Designing a minibinder against a putative PDDEXK endonuclease

The surface this binder covers, on a putative PDDEXK endonuclease from Burkholderiaceae, runs from the greasy face of a helix, across a strand, to a loop carrying a tryptophan. Acidic side chains line its edges. The binder has 63 residues and lays two helices over it.

The target: MGMKSRTKGKVGEREIASIICDLTGWNVRRKVRQLDGESDLEGVPGWCVEVKRHATATRGDISAWWGQAVTQAIAEKAAPVLFYRKNRDEWRAVWALPELGAHGYAWTVEGCIELWAFVARESVVSKEAA

The starting binder: DELEEYLASLIKYLERLKAKYKKVAKELRAGQGDRDKAITELRLIRELINIVKDKIKEVEEQM

The two are predicted to dock like this:
């Protein structure tokens, strides 16, 4: 069993915050005070982040986690992104293409975090240029 | 029709990605900007193009 899942979750959140900061230059950090239904991180403009670090991740798990990300994103009026990692694997990002507004898991794409960060940065640049 | 709107949005996004690829490639060939950054962007845009093309095919199969 090793470390408890609560501790794994905090480590995962710190890892994701660091990765996004490195890729974007944004000041990304874990929320120190987390309320139910809030995203796991702050400092990601326009995005509501959900982070899952577990031993396993079935398609059903990922679909359910995406649902959680969408619910939080609606409440925060932001776009949902789910980061998940299973043991001995790399982080994966799940999101909906920004122009589409689609919320069902069937309408998502999945890739590495670097790919999502490129999309997220382009979204901010477009808004600022307008 | 929701599928038709989604497909149209995907095709439009694909065209934007292709245009961005060409712009970054042109800048790289001209020696403009950071070479390593441009190479990384071209790889990522290519990956996005492939993902969007696959999603377009997936949607078309449902129509």
């Amino acid at each position: 069993m090793g470390m408890k899942s609560r501790t794994k979750g905090k480590v995962g959140e710190r890892e994701i915050a660091s990765i996004i900061c490195d890729l974007t230059g944004w000041n990304v950090r874990r929320k120190v005070r987390q309320l139910d239904g809030e995203s796991d991180l702050e400092g990601v403009p326009g995005w509501c982040v959900e982070v899952k670090r577990h031993a396993t991740a079935t398609r059903g798990d990922i679909s359910a986690w995406w649902g959680q990300a969408v619910t939080q994103a609606i409440a925060e009026k932001a776009a949902p992104v789910l980061f998940y990692r299973k043991n001995r694997d790399e982080w994966r990002a799940v999101w909906a293409l920004p122009e589409l507004g689609a919320h069902g898991y069937a309408w998502t794409v999945e890739g590495c975090i670097e790919l999502w960060a490129f999309v997220a940065r382009e979204s901010v640049v477009s808004k600022e240029a307008a | 029709d929701e599928l038709e709107e989604y497909l149209a949005s995907l095709i439009k996004y694909l065209e934007r990605l292709k245009a961005k690829y060409k712009k970054v490639a042109k800048e790289l060939r001209a020696g403009q900007g950071d070479r390593d950054k441009a190479i990384t962007e071209l790889r990522l845009i290519r990956e996005l193009i492939n993902i969007v093309k696959d999603k377009i095919k997936e949607v078309e199969e449902q129509m």

Every structure and binding outcome here is a computed prediction, with no experimental measurement behind it.

At the start, the binder's first helix reaches the target's Trp107, Leu97 and Glu122. Its second helix crosses the target's Glu114, Leu115, Phe118 and Val119, then continues past Val109 to the loop. Each round makes substitutions in the best binder so far, called the parent, and is judged against it.

1. Does L48K/V52A/K55R compromise predicted binding? The binder's Leu48 rests against the target's Leu115, Phe118 and Val119, Val52 grazes Leu97, and Lys55 hydrogen-bonds to the backbone of Ala106 and Thr108. Yes, it compromises it severely, and the parent stays. The variant cannot be placed reliably on the target. A charged lysine in a hydrophobic patch is the likeliest cause, though the other two substitutions may contribute.

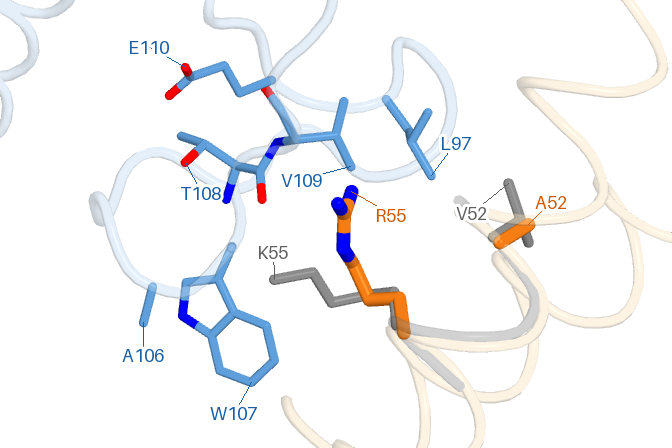
K55R and V52A, laid onto the parent's pose near the target's Leu97, Ala106, Trp107 and Thr108, with old side chains gray, new ones orange and target residues blue. Dashes in these pictures mark polar contacts in a single prediction; the discussion ignores those that don't recur across predictions.

2. Does Y6M/K55L/V59A represent a predicted improvement? The binder's Tyr6 lies against the target's Trp107 and hydrogen-bonds to its backbone, Lys55 bonds to the neighboring backbone, and Val59 only brushes Trp107. Yes, it is an improvement and becomes the parent. Met6 reaches the target's Leu100, His103 and Trp107, while Leu55, Ala59 and the unchanged Glu58 all meet Trp107. The binder's Lys20 also gains Phe118. A nonpolar enclosure for the tryptophan seems worth more than the hydrogen bonds given up, but no single substitution can be credited.

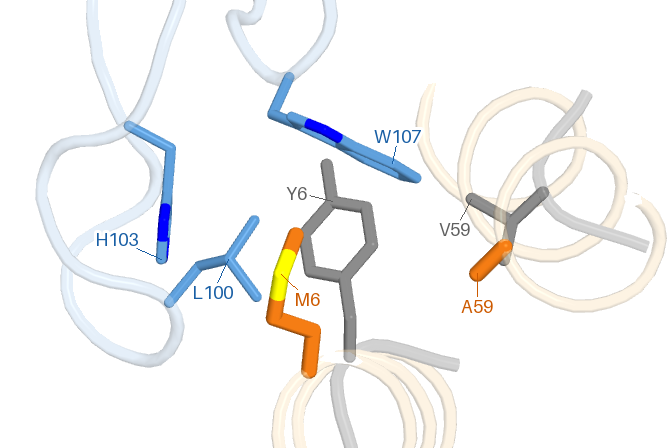
Y6M and V59A beside the target's Leu100, His103 and Trp107.

3. Is L44F/L48I predicted to retain less affinity than the parent? The binder's Leu44 covers the target's Glu114, Leu115 and Phe118, and Leu48 covers Leu115, Phe118 and Val119. Yes, it retains less and is dropped. Both new side chains keep those partners, though the binder's Lys20 loses Phe118. A bulkier ring or an earlier branch in the side chain may fit this helix less snugly.

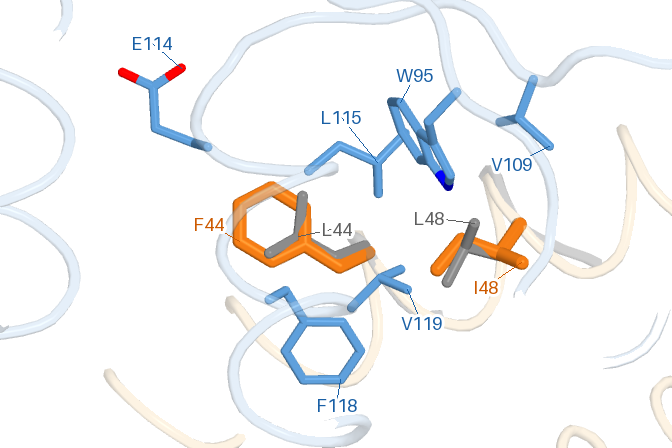
L44F and L48I against the target's Glu114, Leu115, Phe118 and Val119.

4. Does S9K/E47Y/A59I weaken binding in the model? The binder's Ser9 touches the target's Glu99, Glu47 touches Leu115, and Ala59 touches Trp107. Yes, it weakens it greatly, so the parent stands. Lys9 meets Leu100 instead of pairing with Glu99, while Tyr47 and Ile59 keep the old partners. Elsewhere in the binder, Met6 loses His103, Lys20 loses Phe118 and Glu58 loses Trp107. Three larger side chains may together be propping the binder off the surface.

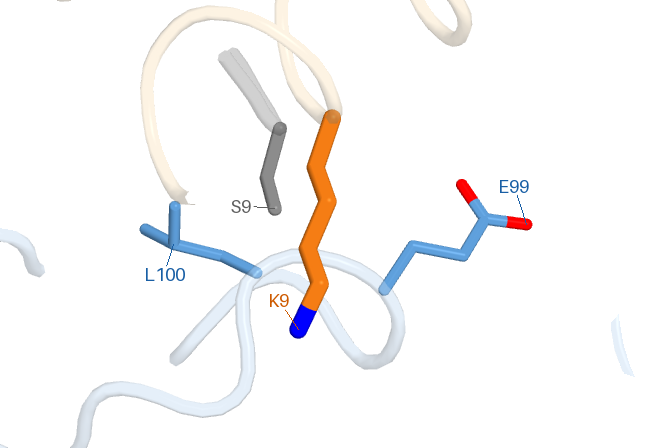
S9K beside the target's Glu99 and Leu100.

5. Is R16F/E41R/L48E expected to improve binding? The binder's Arg16 forms a salt bridge with the target's Glu99, Glu41 leans on Phe118, and Leu48 sits among Leu115, Phe118 and Val119. No, it is a large regression and is discarded. No dependable bound structure emerges. As in round 1, position 48 receives a charge, which would be costly to bury, although the loss of Arg16 or the charge reversal at 41 could also matter.

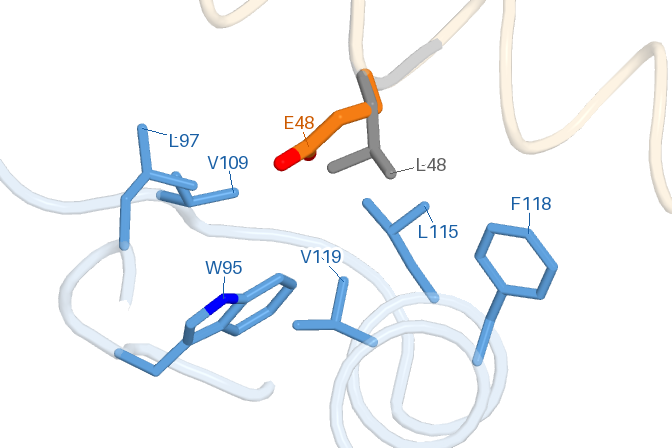
L48E, laid onto the parent's pose among the target's Trp95, Leu115, Phe118 and Val119.

6. Does L44M/Q62Y retain less predicted affinity? The binder's Leu44 contacts the target's Glu114, Leu115 and Phe118, and Gln62 contacts Trp107. Yes, it retains less, and the parent is kept. Met44 has the same neighbors, but Tyr62 finds no lasting partner and the binder's Lys20 slips off Phe118. Either a looser fit from flexible methionine or the missing tryptophan contact could be responsible.

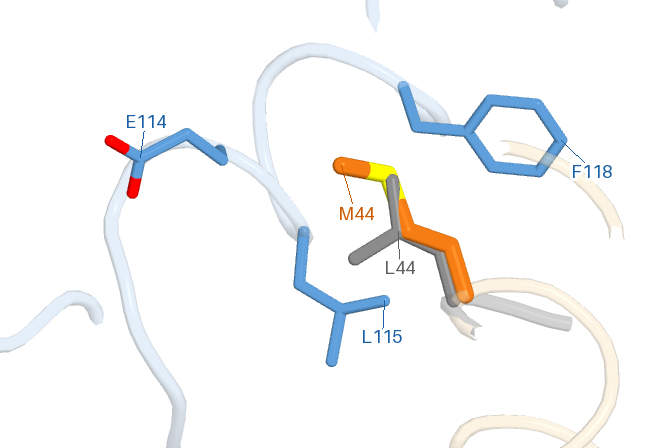
L44M against the target's Glu114, Leu115 and Phe118.

7. Does L48V compromise predicted binding? The binder's Leu48 spans the target's Leu115, Phe118 and Val119. Yes, it compromises it badly and is not kept. Val48 reaches only Leu115. The binder's Lys20 loses Phe118, and its Glu41 ends up near the like-charged Glu122 of the target. This substitution stands alone, so the lesson is clearer: being hydrophobic is not enough at 48, and leucine's reach and shape appear necessary to fill the patch.

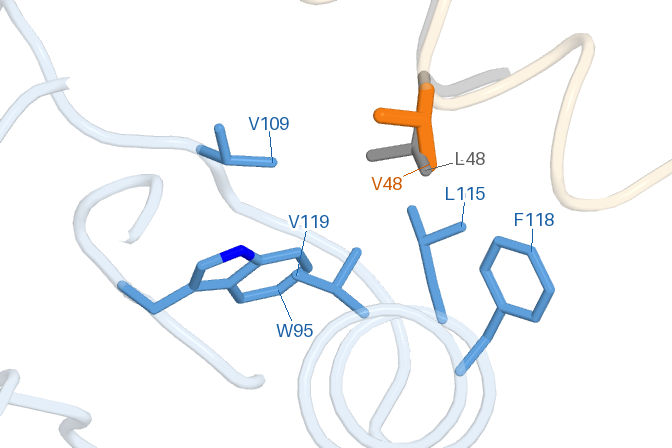
L48V facing the target's Leu115, Phe118 and Val119.

8. Does Y13N/Q62V improve the predicted binding? The binder's Tyr13 lies across the target's Leu97 and Glu99, and Gln62 touches Trp107. No, it is a regression, and the parent remains. Asn13 hydrogen-bonds to Glu99 but leaves Leu97, while Val62 has no stable contact. One hydrogen bond may not repay the lost packing. Position 62 also loses Trp107, as in round 6, so the blame cannot be assigned.

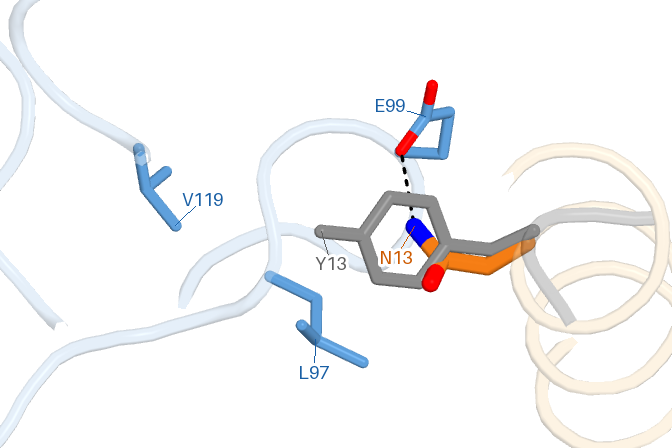
Y13N near the target's Leu97 and Glu99.

9. Is Y13R predicted to hold less affinity than the parent? The binder's Tyr13 again starts out against the target's Leu97 and Glu99. No, it holds more and is the new parent. Arg13 keeps both contacts and adds salt bridges to Glu99 and Glu122. The binder's Arg16 switches from Glu99 to Glu122, Leu48 gains Trp95, and Leu44 loses Phe118. Arginine probably suits this spot because its long stem can cover the leucine, which asparagine does not, while its charged tip pairs with the acids.

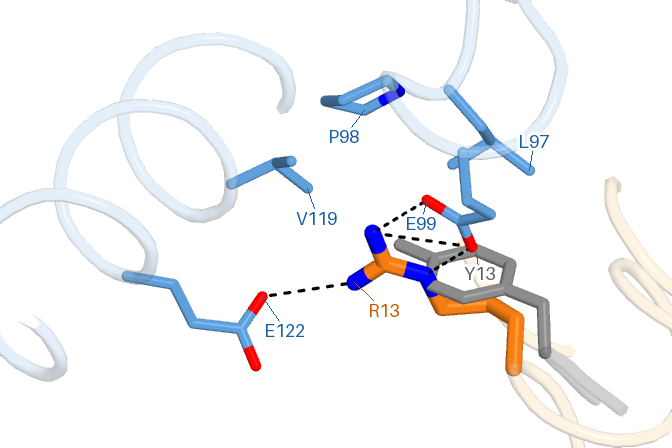
Y13R among the target's Leu97, Glu99 and Glu122.

10. Does M6F/A59L compromise binding in the model? The binder's Met6 touches the target's Leu100, His103 and Trp107, and Ala59 sits against Trp107. Yes, by a wide margin, so the parent stays. Leu59 still meets Trp107, but Phe6 keeps only Leu100. The binder's Leu3 loses Trp107, Glu2 loses a hydrogen bond to His103, and Arg16 swings back to Glu99. Crowding around the loop is plausible, since round 4 also enlarged position 59, though neither round tests that change alone.

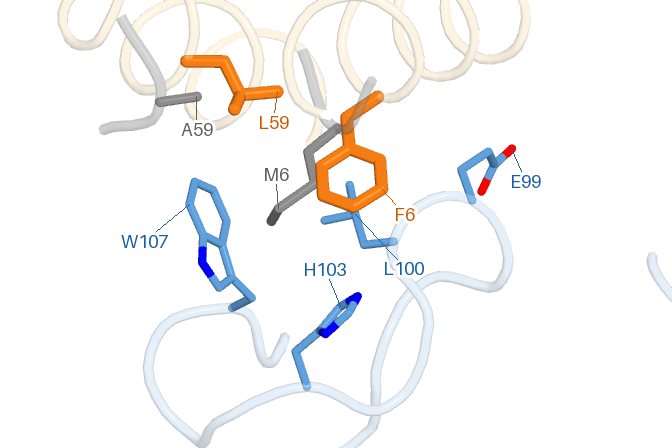
M6F and A59L around the target's Leu100, His103 and Trp107.

11. Does I39R represent a predicted improvement? The binder's Ile39, on the second helix, has no consistent contact with the target. No, binding is neither appreciably better nor worse, and the parent is unchanged. Arg39 finds no partner either, which probably explains why so different a side chain matters so little.

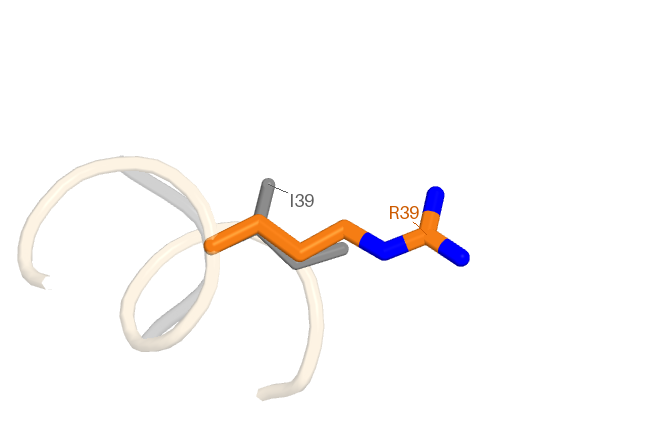
I39R, with no target residue close enough to be drawn.

12. Is E41D/E58L expected to retain less affinity? The binder's Glu41 touches the target's Phe118, and Glu58 touches Trp107. No, it holds more and takes over as the parent. Asp41 stays on Phe118, and Leu58 covers Ala106 as well as Trp107. The binder's Leu44 regains Phe118, while its Glu2–His103 and Arg16–Glu122 links to the target disappear. Leucine looks a better neighbor than a carboxylate for this nonpolar stretch of loop, but the shorter acid at 41 may share the credit.

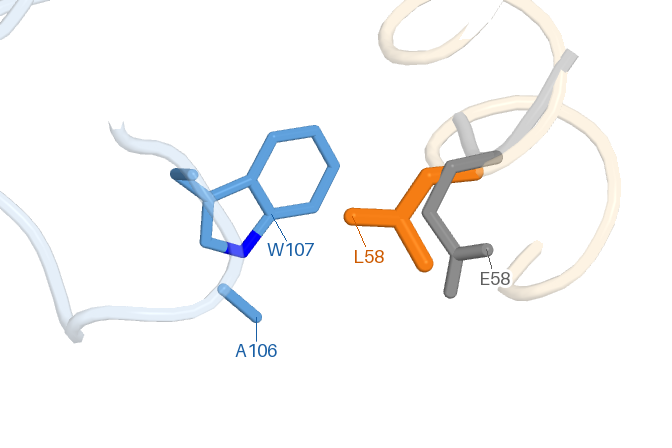
E58L beside the target's Ala106 and Trp107.

13. Does S9G/L58H compromise predicted binding? The binder's Ser9 skims the target's Glu99, and Leu58 lies against Ala106 and Trp107. Yes, it compromises it, and the parent is retained. Gly9 remains marginal, and His58 keeps Trp107 but loses Ala106. The binder's Arg13 and Arg16 gain contacts with Glu99, without rescuing the variant. The result fits a preference for a nonpolar residue at 58, although glycine may also destabilize the first helix.

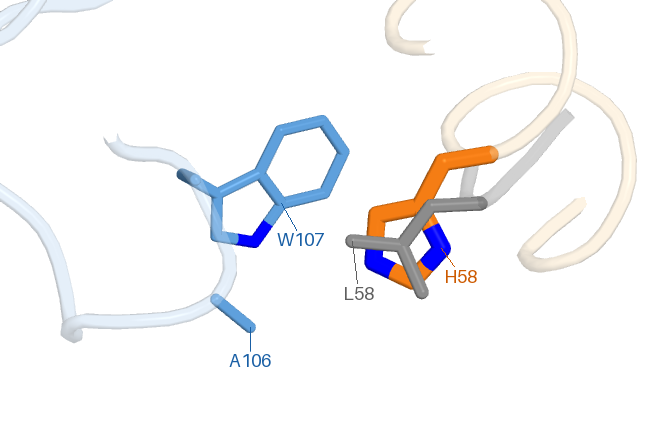
L58H beside the target's Ala106 and Trp107.

14. Does S9A/I45T improve binding in the model? The binder's Ser9 makes only slight contact with the target's Glu99, and Ile45 rests on Phe118. No, binding is about the same, so neither substitution is adopted. Ala9 is as peripheral as the serine, Thr45 only grazes Phe118, and the binder's Arg43 forms a salt bridge with Glu114. That bridge may offset the lost packing, or position 45 may simply contribute little.

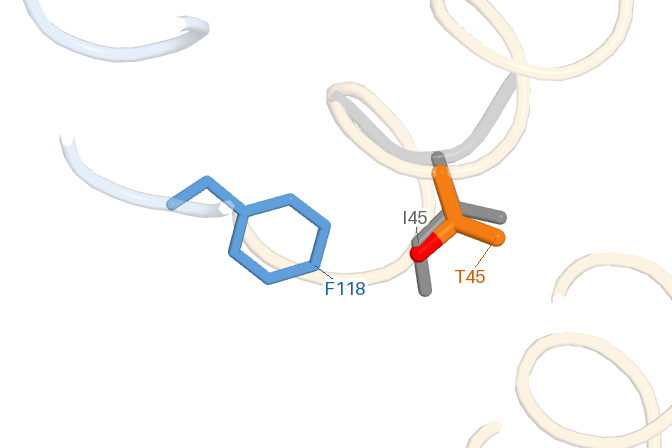
I45T next to the target's Phe118.

15. Does L3Y/E5R retain less predicted affinity? The binder's Leu3 touches the target's Trp107, while Glu5 has no regular partner. No, it retains about the same, and the parent stays. Tyr3 keeps Trp107, the binder's Gln62 joins it there, and Arg5 hydrogen-bonds to the backbone of the target's Glu99 and Leu100. Such bonds at an exposed edge may gain little over bonds to water.

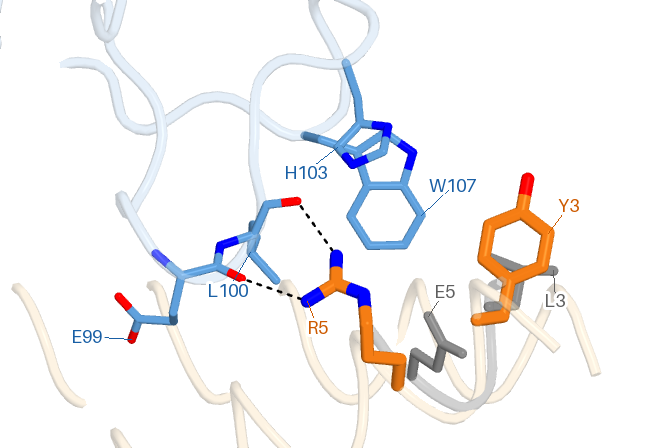
L3Y and E5R near the target's Glu99, Leu100, His103 and Trp107.

16. Does L3Y alone compromise predicted binding? The binder's Leu3 sits against the target's Trp107. No, it roughly matches the parent, which is kept. Tyr3 and Gln62 again meet Trp107, and the binder's Arg16 pairs with Glu122. Position 3 seems to accept either side chain, and the similar result suggests that Arg5 adds little in round 15.

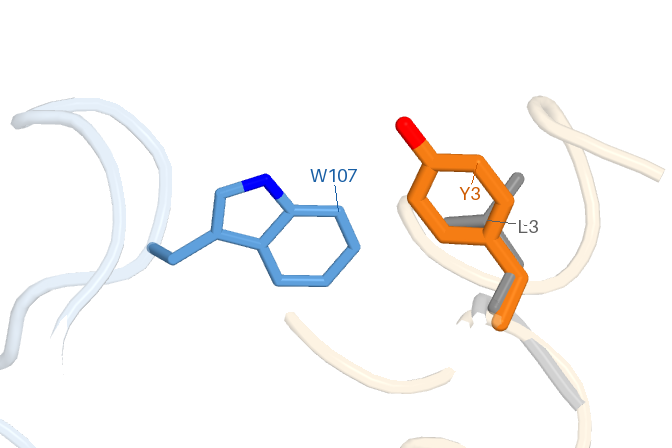
L3Y against the target's Trp107.

17. Is E47Q a predicted improvement? The binder's Glu47 lies against the target's Leu115. No, it is essentially neither better nor worse, and is not carried forward. Gln47 touches Leu115 only lightly, so neither the charge nor that contact appears to count for much.

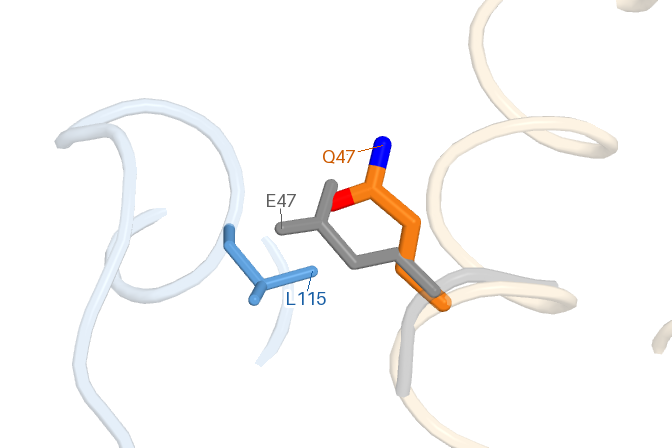
E47Q next to the target's Leu115.

The best design overall comes from round 12 and carries Y6M/Y13R/E41D/K55L/E58L/V59A. It is predicted to bind far better than the starting binder, with a confidently modelled interface.

Its sequence: DELEEMLASLIKRLERLKAKYKKVAKELRAGQGDRDKAITDLRLIRELINIVKDLIKLAEEQM

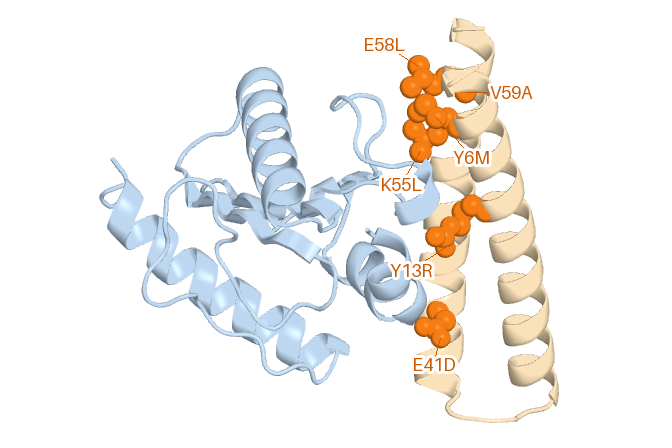
The final complex, with the target pale blue, the binder pale orange and the side chains that differ from the start as orange spheres.

Against this target, the predictions favor two hydrophobic anchors and a charged link to the acidic edge. The first anchor is the binder's Leu48, seated among the target's Trp95, Leu115, Phe118 and Val119 and flanked by Leu44. Keep both as leucine. Valine at 48 is enough to cause a large predicted loss, and variants with a charge there cannot be placed reliably.

The second anchor surrounds the target's Trp107. Here the predictions favor flexible Met6, nonpolar Leu55 and Leu58, and small Ala59, though these all arrive in combinations. Be wary of extra bulk at 6 or 59, or of a polar residue at 58.

At binder position 13, arginine is favored, covering the target's Leu97 while pairing with Glu99 and Glu122. Positions 3, 5, 39, 45 and 47 tolerate the substitutions tried, but none of those yields a clear predicted gain.